# Mutating a minibinder against a *Rubinisphaera* gamma-glutamylcyclotransferase family protein

The target is a gamma-glutamylcyclotransferase family protein from *Rubinisphaera*.

Target sequence: MADATTEYLFVYGTLKRGFCREIALSGQHFVAEVATQPEFHLVDCGSYPGLMRQQPGRSIRGELFAIQPRLWNKLDKIEGTDIGLYRRIPVQLLAPYDNLVVQTYEYLGNPASLRDCGDCWTKQKSG

Starting binder sequence: QFSPRDYEYAIEILAHFIASLERELEENPGDPEIAESLRARLAILRGRLREYREELRRLRRRQQ

Structure prediction before any mutation:
């Protein structure tokens, strides 16, 4: 269990367990494999994905973590939120986690030339 | 603070966005307002990339 204050992060890409950036969440609590309401699509940015809102959209599979609030600063820097690469947004998950306040990182780039990843990012870390 | 791996991840994201903006600039040669906006954004991202590459190089030297 995290500290007395806990926040929830949905991850859908390289931060997932077994993927190349999983260590950024080292020491945080994995809660469950989860999915979003069907209001997104997932684009292939090469070695990592981007989540974007879309209507009609798709339910995106990922993982729910309970994290300490201080970790947001590190994650925000990695995702480049101060220069508009990604931004933190609330995300609505499917039951049984539909009552949690959960945040995720939304891709702010141009999706025009990017492939659709379907409902799940599967490129594991190589090496 | 950032580890070498954190910088590697951030650099990778920056490189992707830079390449994306460069492509967009190539595809919009006739609109000067769009081109100016893209160049301004590219300058910001290229500056940040240079900064992160130098920080990563500094961290790796300390590990020699």
């Amino acid at each position: 269990m995290a500290d007395a204050t806990t926040e929830y992060l949905f991850v859908y890409g390289t931060l997932k367990r077994g993927f190349c950036r999983e260590i950024a969440l080292s020491g945080q609590h994995f809660v469950a494999e989860v999915a979003t309401q069907p209001e997104f699509h997932l684009v292939d940015c090469g070695s990592y994905p981007g989540l974007m809102r879309q209507q009609p959209g798709r339910s995106i599979r990922g993982e729910l973590f309970a994290i300490q609030p201080r970790l947001w600063n590190k994650l925000d820097k990695i995702e480049g939120t101060d220069i508009g690469l990604y931004r933190r947004i609330p995300v609505q998950l499917l039951a049984p986690y539909d009552n949690l306040v959960v945040q995720t990182y939304e891709y702010l780039g141009n999706p025009a030339s990017l492939r659709d990843c379907g409902d799940c990012w599967t490129k594991q870390k190589s090496g | 603070q950032f580890s070498p791996r954190d910088y590697e991840y951030a650099i990778e994201i920056l490189a992707h966005f830079i390449a994306s903006l460069e492509r967009e600039l190539e595809e919009n040669p006739g609109d000067p307002e769009i081109a100016e906006s893209l160049r301004a954004r590219l300058a910001i991202l290229r500056g940040r990339l240079r900064e992160y590459r130098e920080e990563l190089r500094r961290l790796r030297r300390r590990q020699q």

All structures and binding effects described here are computed predictions, not measurements.

## Trial 1: Phe17Trp

Phe17, in the binder's first helix, rests against target Leu85, Tyr107 and Gly109, and this mutation enlarges its ring to an indole. Variant Phe17Trp is predicted to behave as a severely compromised binder relative to the starting design, which remains the parent.

The tryptophan keeps the same partners and also reaches target Leu108, so the contacts alone do not explain the loss. The site may accommodate a phenyl ring more comfortably than a broader one.

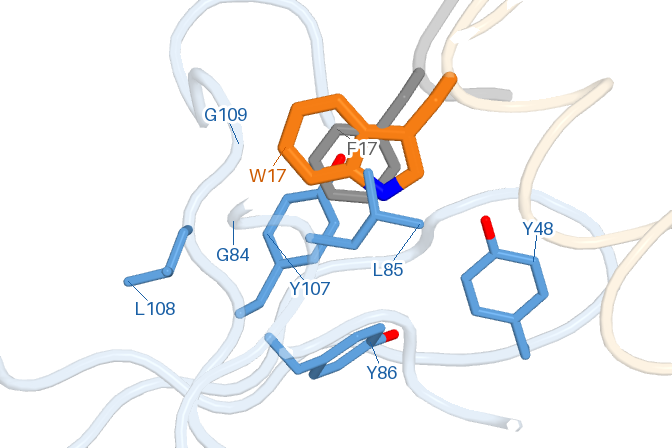
Phe17Trp, with the old side chain in gray, the new one in orange and target residues, including Leu85, Tyr107, Leu108 and Gly109, in blue. Each close-up shows one of several predicted models, with close polar atoms joined by dashes; the text counts only contacts that most of the models share.

## Trial 2: Ala10Arg and Phe17Asn

In the first helix, Ala10, which only grazes target Ile78, becomes arginine, while Phe17 trades its ring against target Leu85, Tyr107 and Gly109 for a small amide. If both mutations are made, binding is likely to be far poorer, and neither is kept.

The variant cannot be placed reliably on the target, so its contacts are unknown. Loss of aromatic packing and crowding by a long, charged side chain are both plausible causes, and this trial cannot separate them.

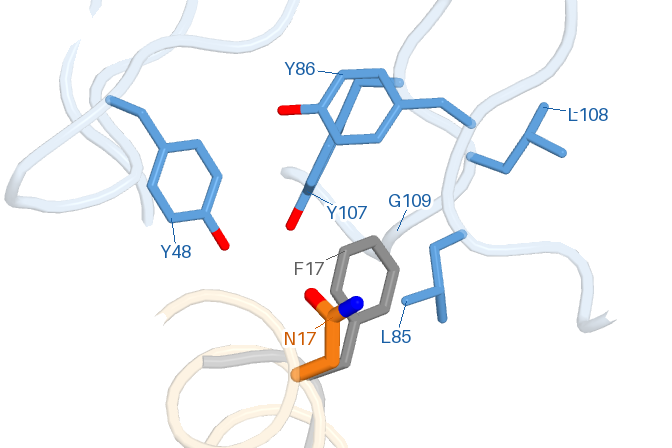
Phe17Asn, with the variant laid onto the parent's pose, near target Leu85, Tyr107 and Gly109.

## Trial 3: Arg41Tyr

Arg41, in the binder's second helix, donates a hydrogen bond to the backbone of target Gly84. With Arg41Tyr in place, the target is predicted to be engaged far worse than by the parent, so arginine stays.

No dependable binding geometry emerges. A rigid phenol probably cannot reach the backbone of this target loop as the flexible arginine does, and it also lacks the positive charge.

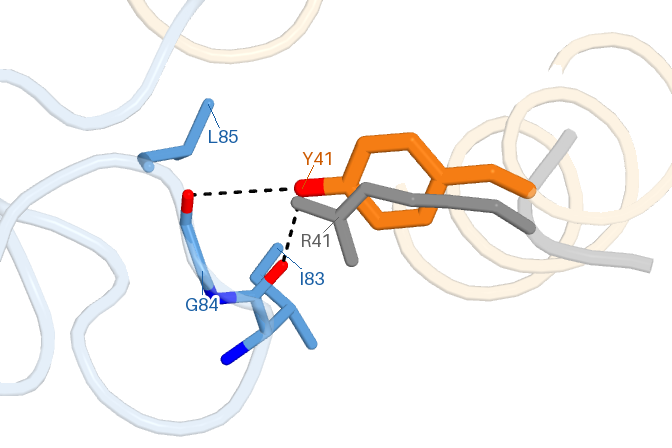
Arg41Tyr beside target Ile83, Gly84 and Leu85.

## Trial 4: Gln1His

Gln1, at the binder's amino terminus, has no persistent contact with the target. Variant Gln1His is modelled as a binder roughly equivalent to the parent and is not carried forward.

Histidine likewise finds no lasting partner, which suggests that the side chain here contributes little to recognition.

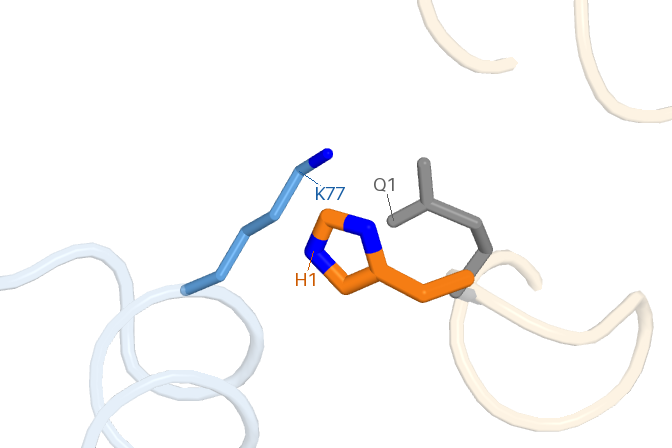
Gln1His shown with target Lys77.

## Trial 5: Arg48Leu

Arg48, in the second helix, forms a salt bridge with target Asp82 and lies against target Ile83. If Arg48Leu is made, binding is likely to be much poorer, and the parent stands.

The position of this variant on the target is uncertain. Leucine could in principle supply nonpolar contact with Ile83, but it cannot pair with a carboxylate, so the missing salt bridge is a likely cause.

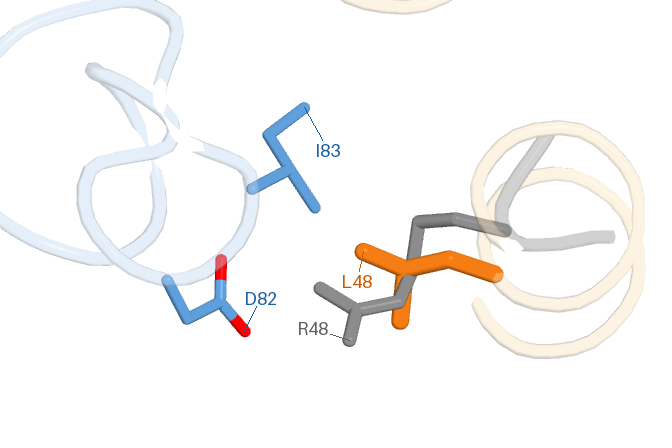
Arg48Leu beside target Asp82 and Ile83.

## Trial 6: Tyr9Asn and Arg48Gln

Tyr9, in the first helix, hydrogen-bonds to target Thr14 and sits against target Arg21 and Ile78. It becomes asparagine, while Arg48, the partner of target Asp82 and Ile83, becomes glutamine. With both in place, predicted engagement of the target is far worse than by the parent, and the pair is dropped.

There is no trustworthy complex to inspect. Both amides can form hydrogen bonds, but asparagine lacks the ring's reach and surface, and glutamine lacks the charge. The result agrees with Arg48Leu, although the share due to either mutation is unknown.

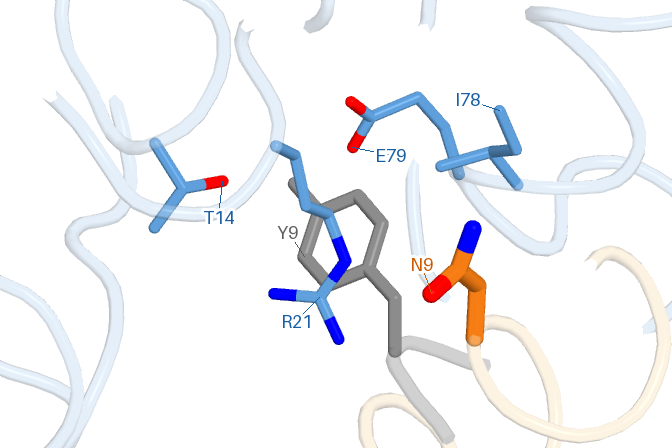
Tyr9Asn among target Thr14, Arg21, Ile78 and Glu79.

## Trial 7: Leu45Tyr

Leu45 lies between Arg41 and Arg48 on the binder's second helix and touches target Leu85. Variant Leu45Tyr is expected to bind about as well as the parent, which keeps its leucine.

Tyrosine retains the Leu85 contact, leans on target Ile83 and hydrogen-bonds to that residue's backbone. These additions bring no clear gain, perhaps because accommodating the ring and desolvating its hydroxyl cost as much as they return.

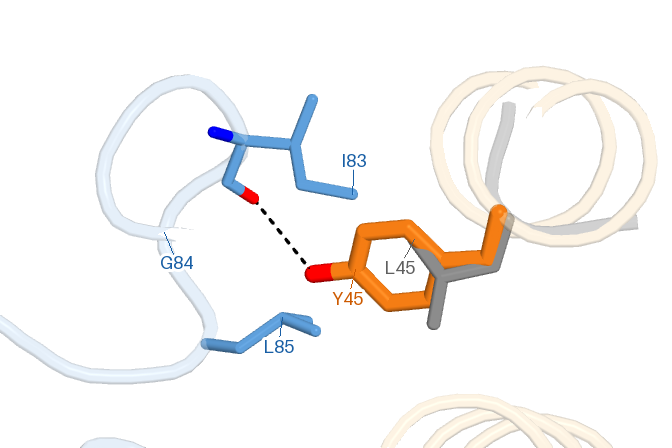
Leu45Tyr beside target Ile83, Gly84 and Leu85.

## Trial 8: Phe2Trp

Phe2, in the binder's amino-terminal loop, lies against Lys77 and Ile78 of a target helix. If Phe2Trp is made, binding is likely to be better, and this variant becomes the parent.

The indole keeps those contacts and extends to target Lys74. Lysine side chains are hydrocarbon for most of their length, so with Ile78 they plausibly offer a surface that a wider ring covers better.

The model also shifts elsewhere. Binder Gln1 gains a backbone hydrogen bond with target Lys74, and binder Tyr9 now meets target Tyr48 and Glu79. The hydrogen bonds from binder His16 to the target Cys45 backbone and from binder Glu24 to target Asn110 disappear, as does the contact of binder Leu45 with target Leu85. The benefit may therefore not be purely local.

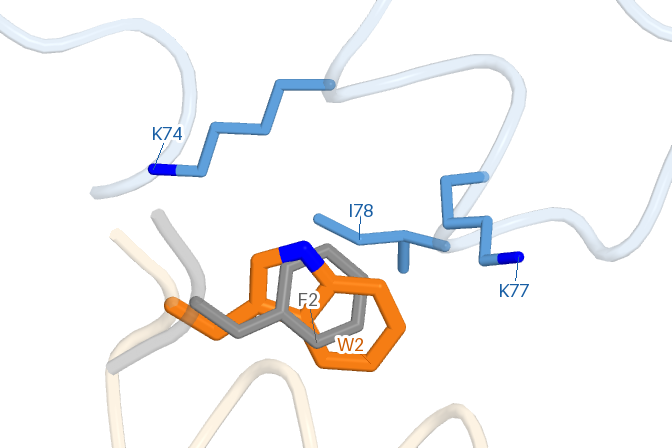
Phe2Trp beside target Lys74, Lys77 and Ile78.

## Trial 9: Glu12Tyr and Tyr52Phe

Glu12, in the first helix, hydrogen-bonds to target Ser47 and touches target Tyr48, while Tyr52, in the second, only brushes target Lys77. With Glu12Tyr and Tyr52Phe in place, the target is predicted to be engaged much less well than by the parent. Neither mutation is retained.

The modelling settles on no reliable arrangement. A bulky ring at position 12 may crowd Ser47 and Tyr48, but a role for the lost hydroxyl at position 52 cannot be excluded.

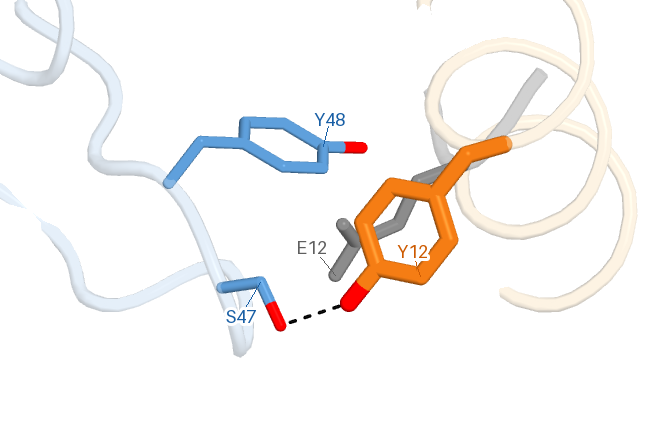
Glu12Tyr beside target Ser47 and Tyr48.

## Trial 10: Glu12Ala and Ser20Gln

Here Glu12, the neighbor of target Ser47 and Tyr48, is shortened to alanine. Farther along the same helix, Ser20, which scarcely reaches target Asn110, is lengthened to glutamine. The variant is predicted to behave as an improved binder and becomes the parent, with Trp2 retained.

Ala12 gives up the Ser47 hydrogen bond but still touches Tyr48. Gln20 lies against target Asn110 and hydrogen-bonds to its backbone and to target Tyr107, and binder His16 gains packing against Tyr107. Glutamine seems to span a gap that serine cannot, although removing the glutamate may also help, and neither mutation is tested alone.

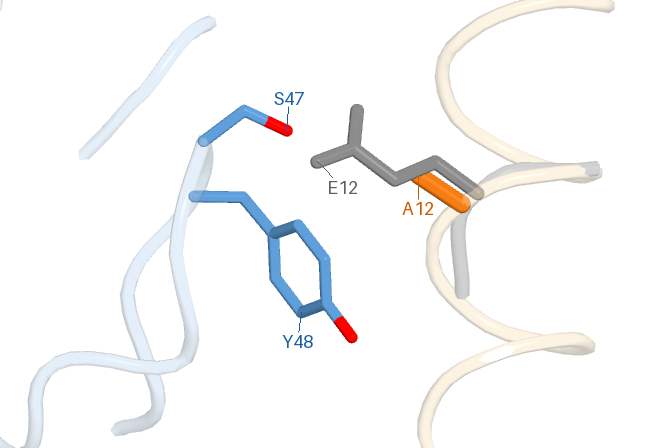
Glu12Ala beside target Ser47 and Tyr48.

## Trial 11: Leu45Trp

In the current parent, binder Leu45 contacts target Ile83 and Leu85. If Leu45Trp is made, binding is likely to be far poorer, so leucine is kept.

Like the earlier tyrosine, tryptophan touches both residues and hydrogen-bonds to the Ile83 backbone. However, binder Arg41 loses the hydrogen bond it makes to that backbone in this parent. Since tyrosine is tolerated, albeit in a different parent, the greater bulk of the indole may be what disturbs the neighboring arginine.

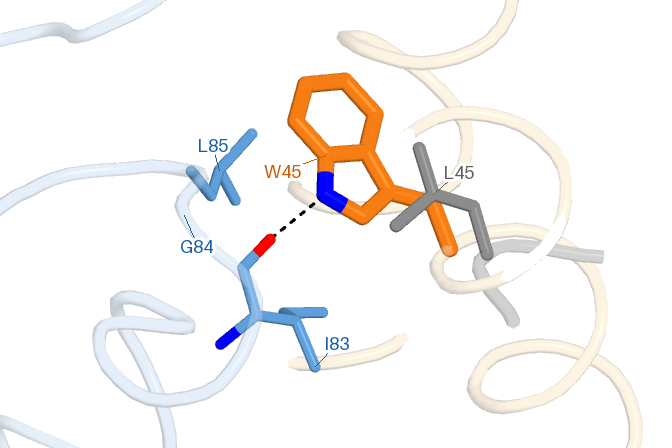
Leu45Trp beside target Ile83, Gly84 and Leu85.

## Trial 12: Glu33Arg

This mutation reverses the charge of Glu33, a second-helix residue with no stable partner on the target. With Glu33Arg in place, the target is expected to be engaged about as well as by the parent, which is unchanged.

Arginine makes no sustained contact either, and is probably too far from the interface for its charge to matter.

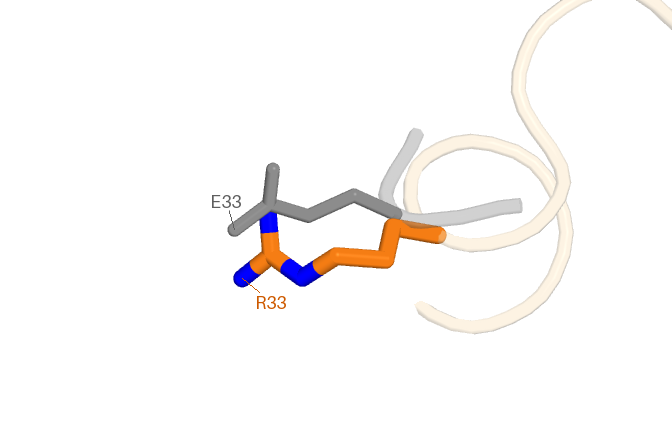
Glu33Arg, with no target residue close enough to be drawn.

## Trial 13: Gln1Asp

Binder Gln1, which now makes a backbone hydrogen bond with target Lys74, is replaced by a shorter, acidic residue. Variant Gln1Asp is predicted to be comparable to the parent and is not adopted.

The hydrogen bond survives, while elsewhere binder Leu45 loses touch with target Ile83. As with histidine, the identity of the first side chain appears to matter little.

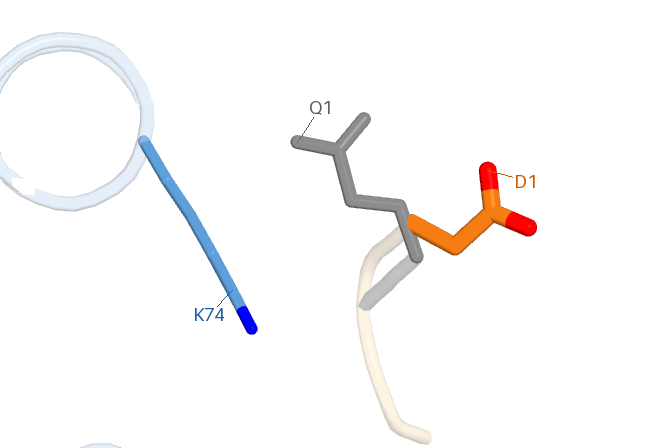
Gln1Asp shown with target Lys74.

## Trial 14: Ala10Met

Ala10, in the first helix, makes only glancing contact with target Ile78. If Ala10Met is made, binding is likely to be much weaker, and alanine remains.

No well-defined complex is obtained. Methionine is nonpolar and would ordinarily suit an isoleucine neighbor, so a shortage of room is the likelier problem. That reading also fits the earlier variant containing Ala10Arg.

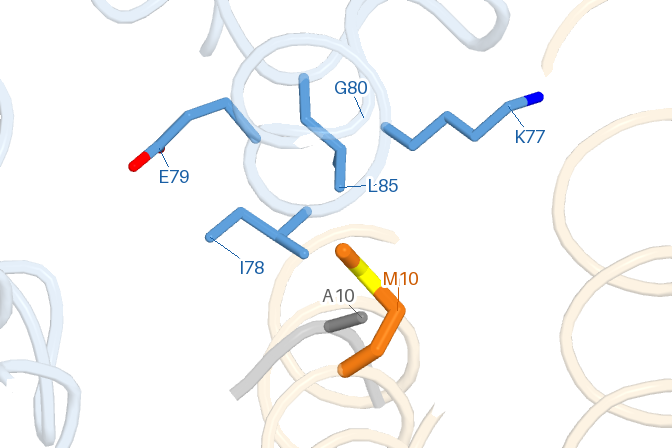
Ala10Met near target Lys77, Ile78, Glu79, Gly80 and Leu85.

## Trial 15: Leu45Glu

This mutation puts a carboxylate where binder Leu45 meets target Ile83 and Leu85. With Leu45Glu in place, modelled engagement of the target is far worse than by the parent, and the mutation is discarded.

The binder adopts a different pose, in which Glu45 only skims Leu85. Burying a charge against nonpolar side chains is costly, which may explain why the original arrangement is lost.

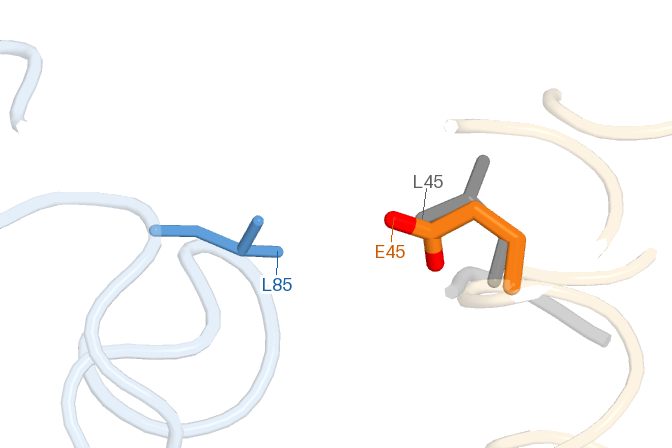
Leu45Glu near target Leu85, with the parent laid onto the variant's pose.

## Trial 16: Ala10Gly

This mutation removes the methyl group of binder Ala10, at the fringe of target Ile78. Variant Ala10Gly is predicted to behave as a compromised binder, though less severely so than Ala10Met, and is not kept.

Glycine has the same marginal contact with Ile78, so the contacts offer no explanation. Its flexibility may destabilize the helix, whereas alanine favors helix formation while taking up little room.

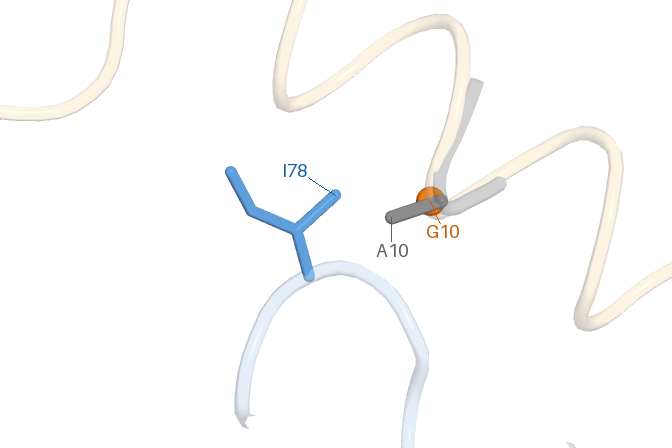
Ala10Gly beside target Ile78.

## The final design

The best design is the parent established in trial 10, carrying Phe2Trp, Glu12Ala and Ser20Gln. It is predicted to bind far better than the starting design, and its interface is modelled with confidence.

Final binder sequence: QWSPRDYEYAIAILAHFIAQLERELEENPGDPEIAESLRARLAILRGRLREYREELRRLRRRQQ

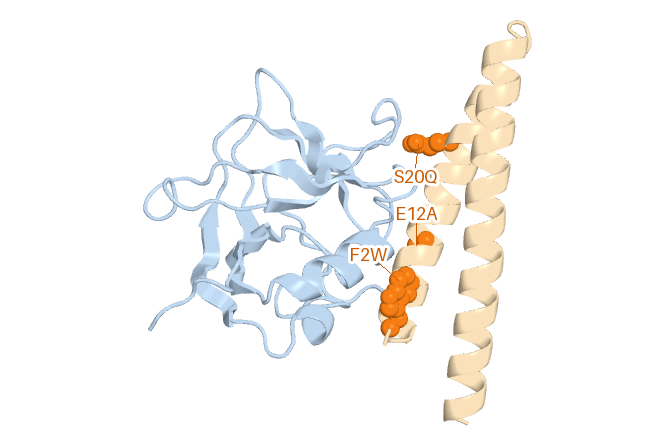
The whole final complex, with the target in pale blue, the binder in pale orange and the side chains that differ from the start as orange spheres.

## What the target wants from a binder

Along the target helix bearing Lys74, Lys77 and Ile78, the predictions favor a broad aromatic side chain at binder position 2, with tryptophan preferred to phenylalanine. Nearby, binder Asp6 forms salt bridges with target Arg21 and Lys74, and binder Tyr9 nestles among target Arg21, Tyr48, Ile78 and Glu79, hydrogen-bonding to the last. Asp6 is untested, and Tyr9 is mutated only as part of a pair.

Binder Ile13, Leu14 and Phe17 gather around target Leu85 in a nonpolar cluster, with phenylalanine favored over tryptophan at position 17. Binder His16 lies against target Cys45, Tyr48, Tyr107 and Leu114 and hydrogen-bonds to Tyr107. The roles of positions 13, 14 and 16 rest on the modelled structure alone. On the same helix, the predictions favor the combination of a small residue at position 12 and a glutamine at position 20 that reaches target Tyr107 and Asn110.

At the target loop from Asp82 to Leu85, they favor arginine at binder position 41 for hydrogen bonds to the backbone, and at position 48 for the salt bridge with Asp82. Between them, position 45 suits leucine, with tyrosine tolerated in the starting design.

The predictions argue against tryptophan at positions 17 and 45, a carboxylate at 45, the loss of either of those arginines, and both lengthening and removing the side chain of Ala10. The mutations tried at positions 1 and 33 make little predicted difference.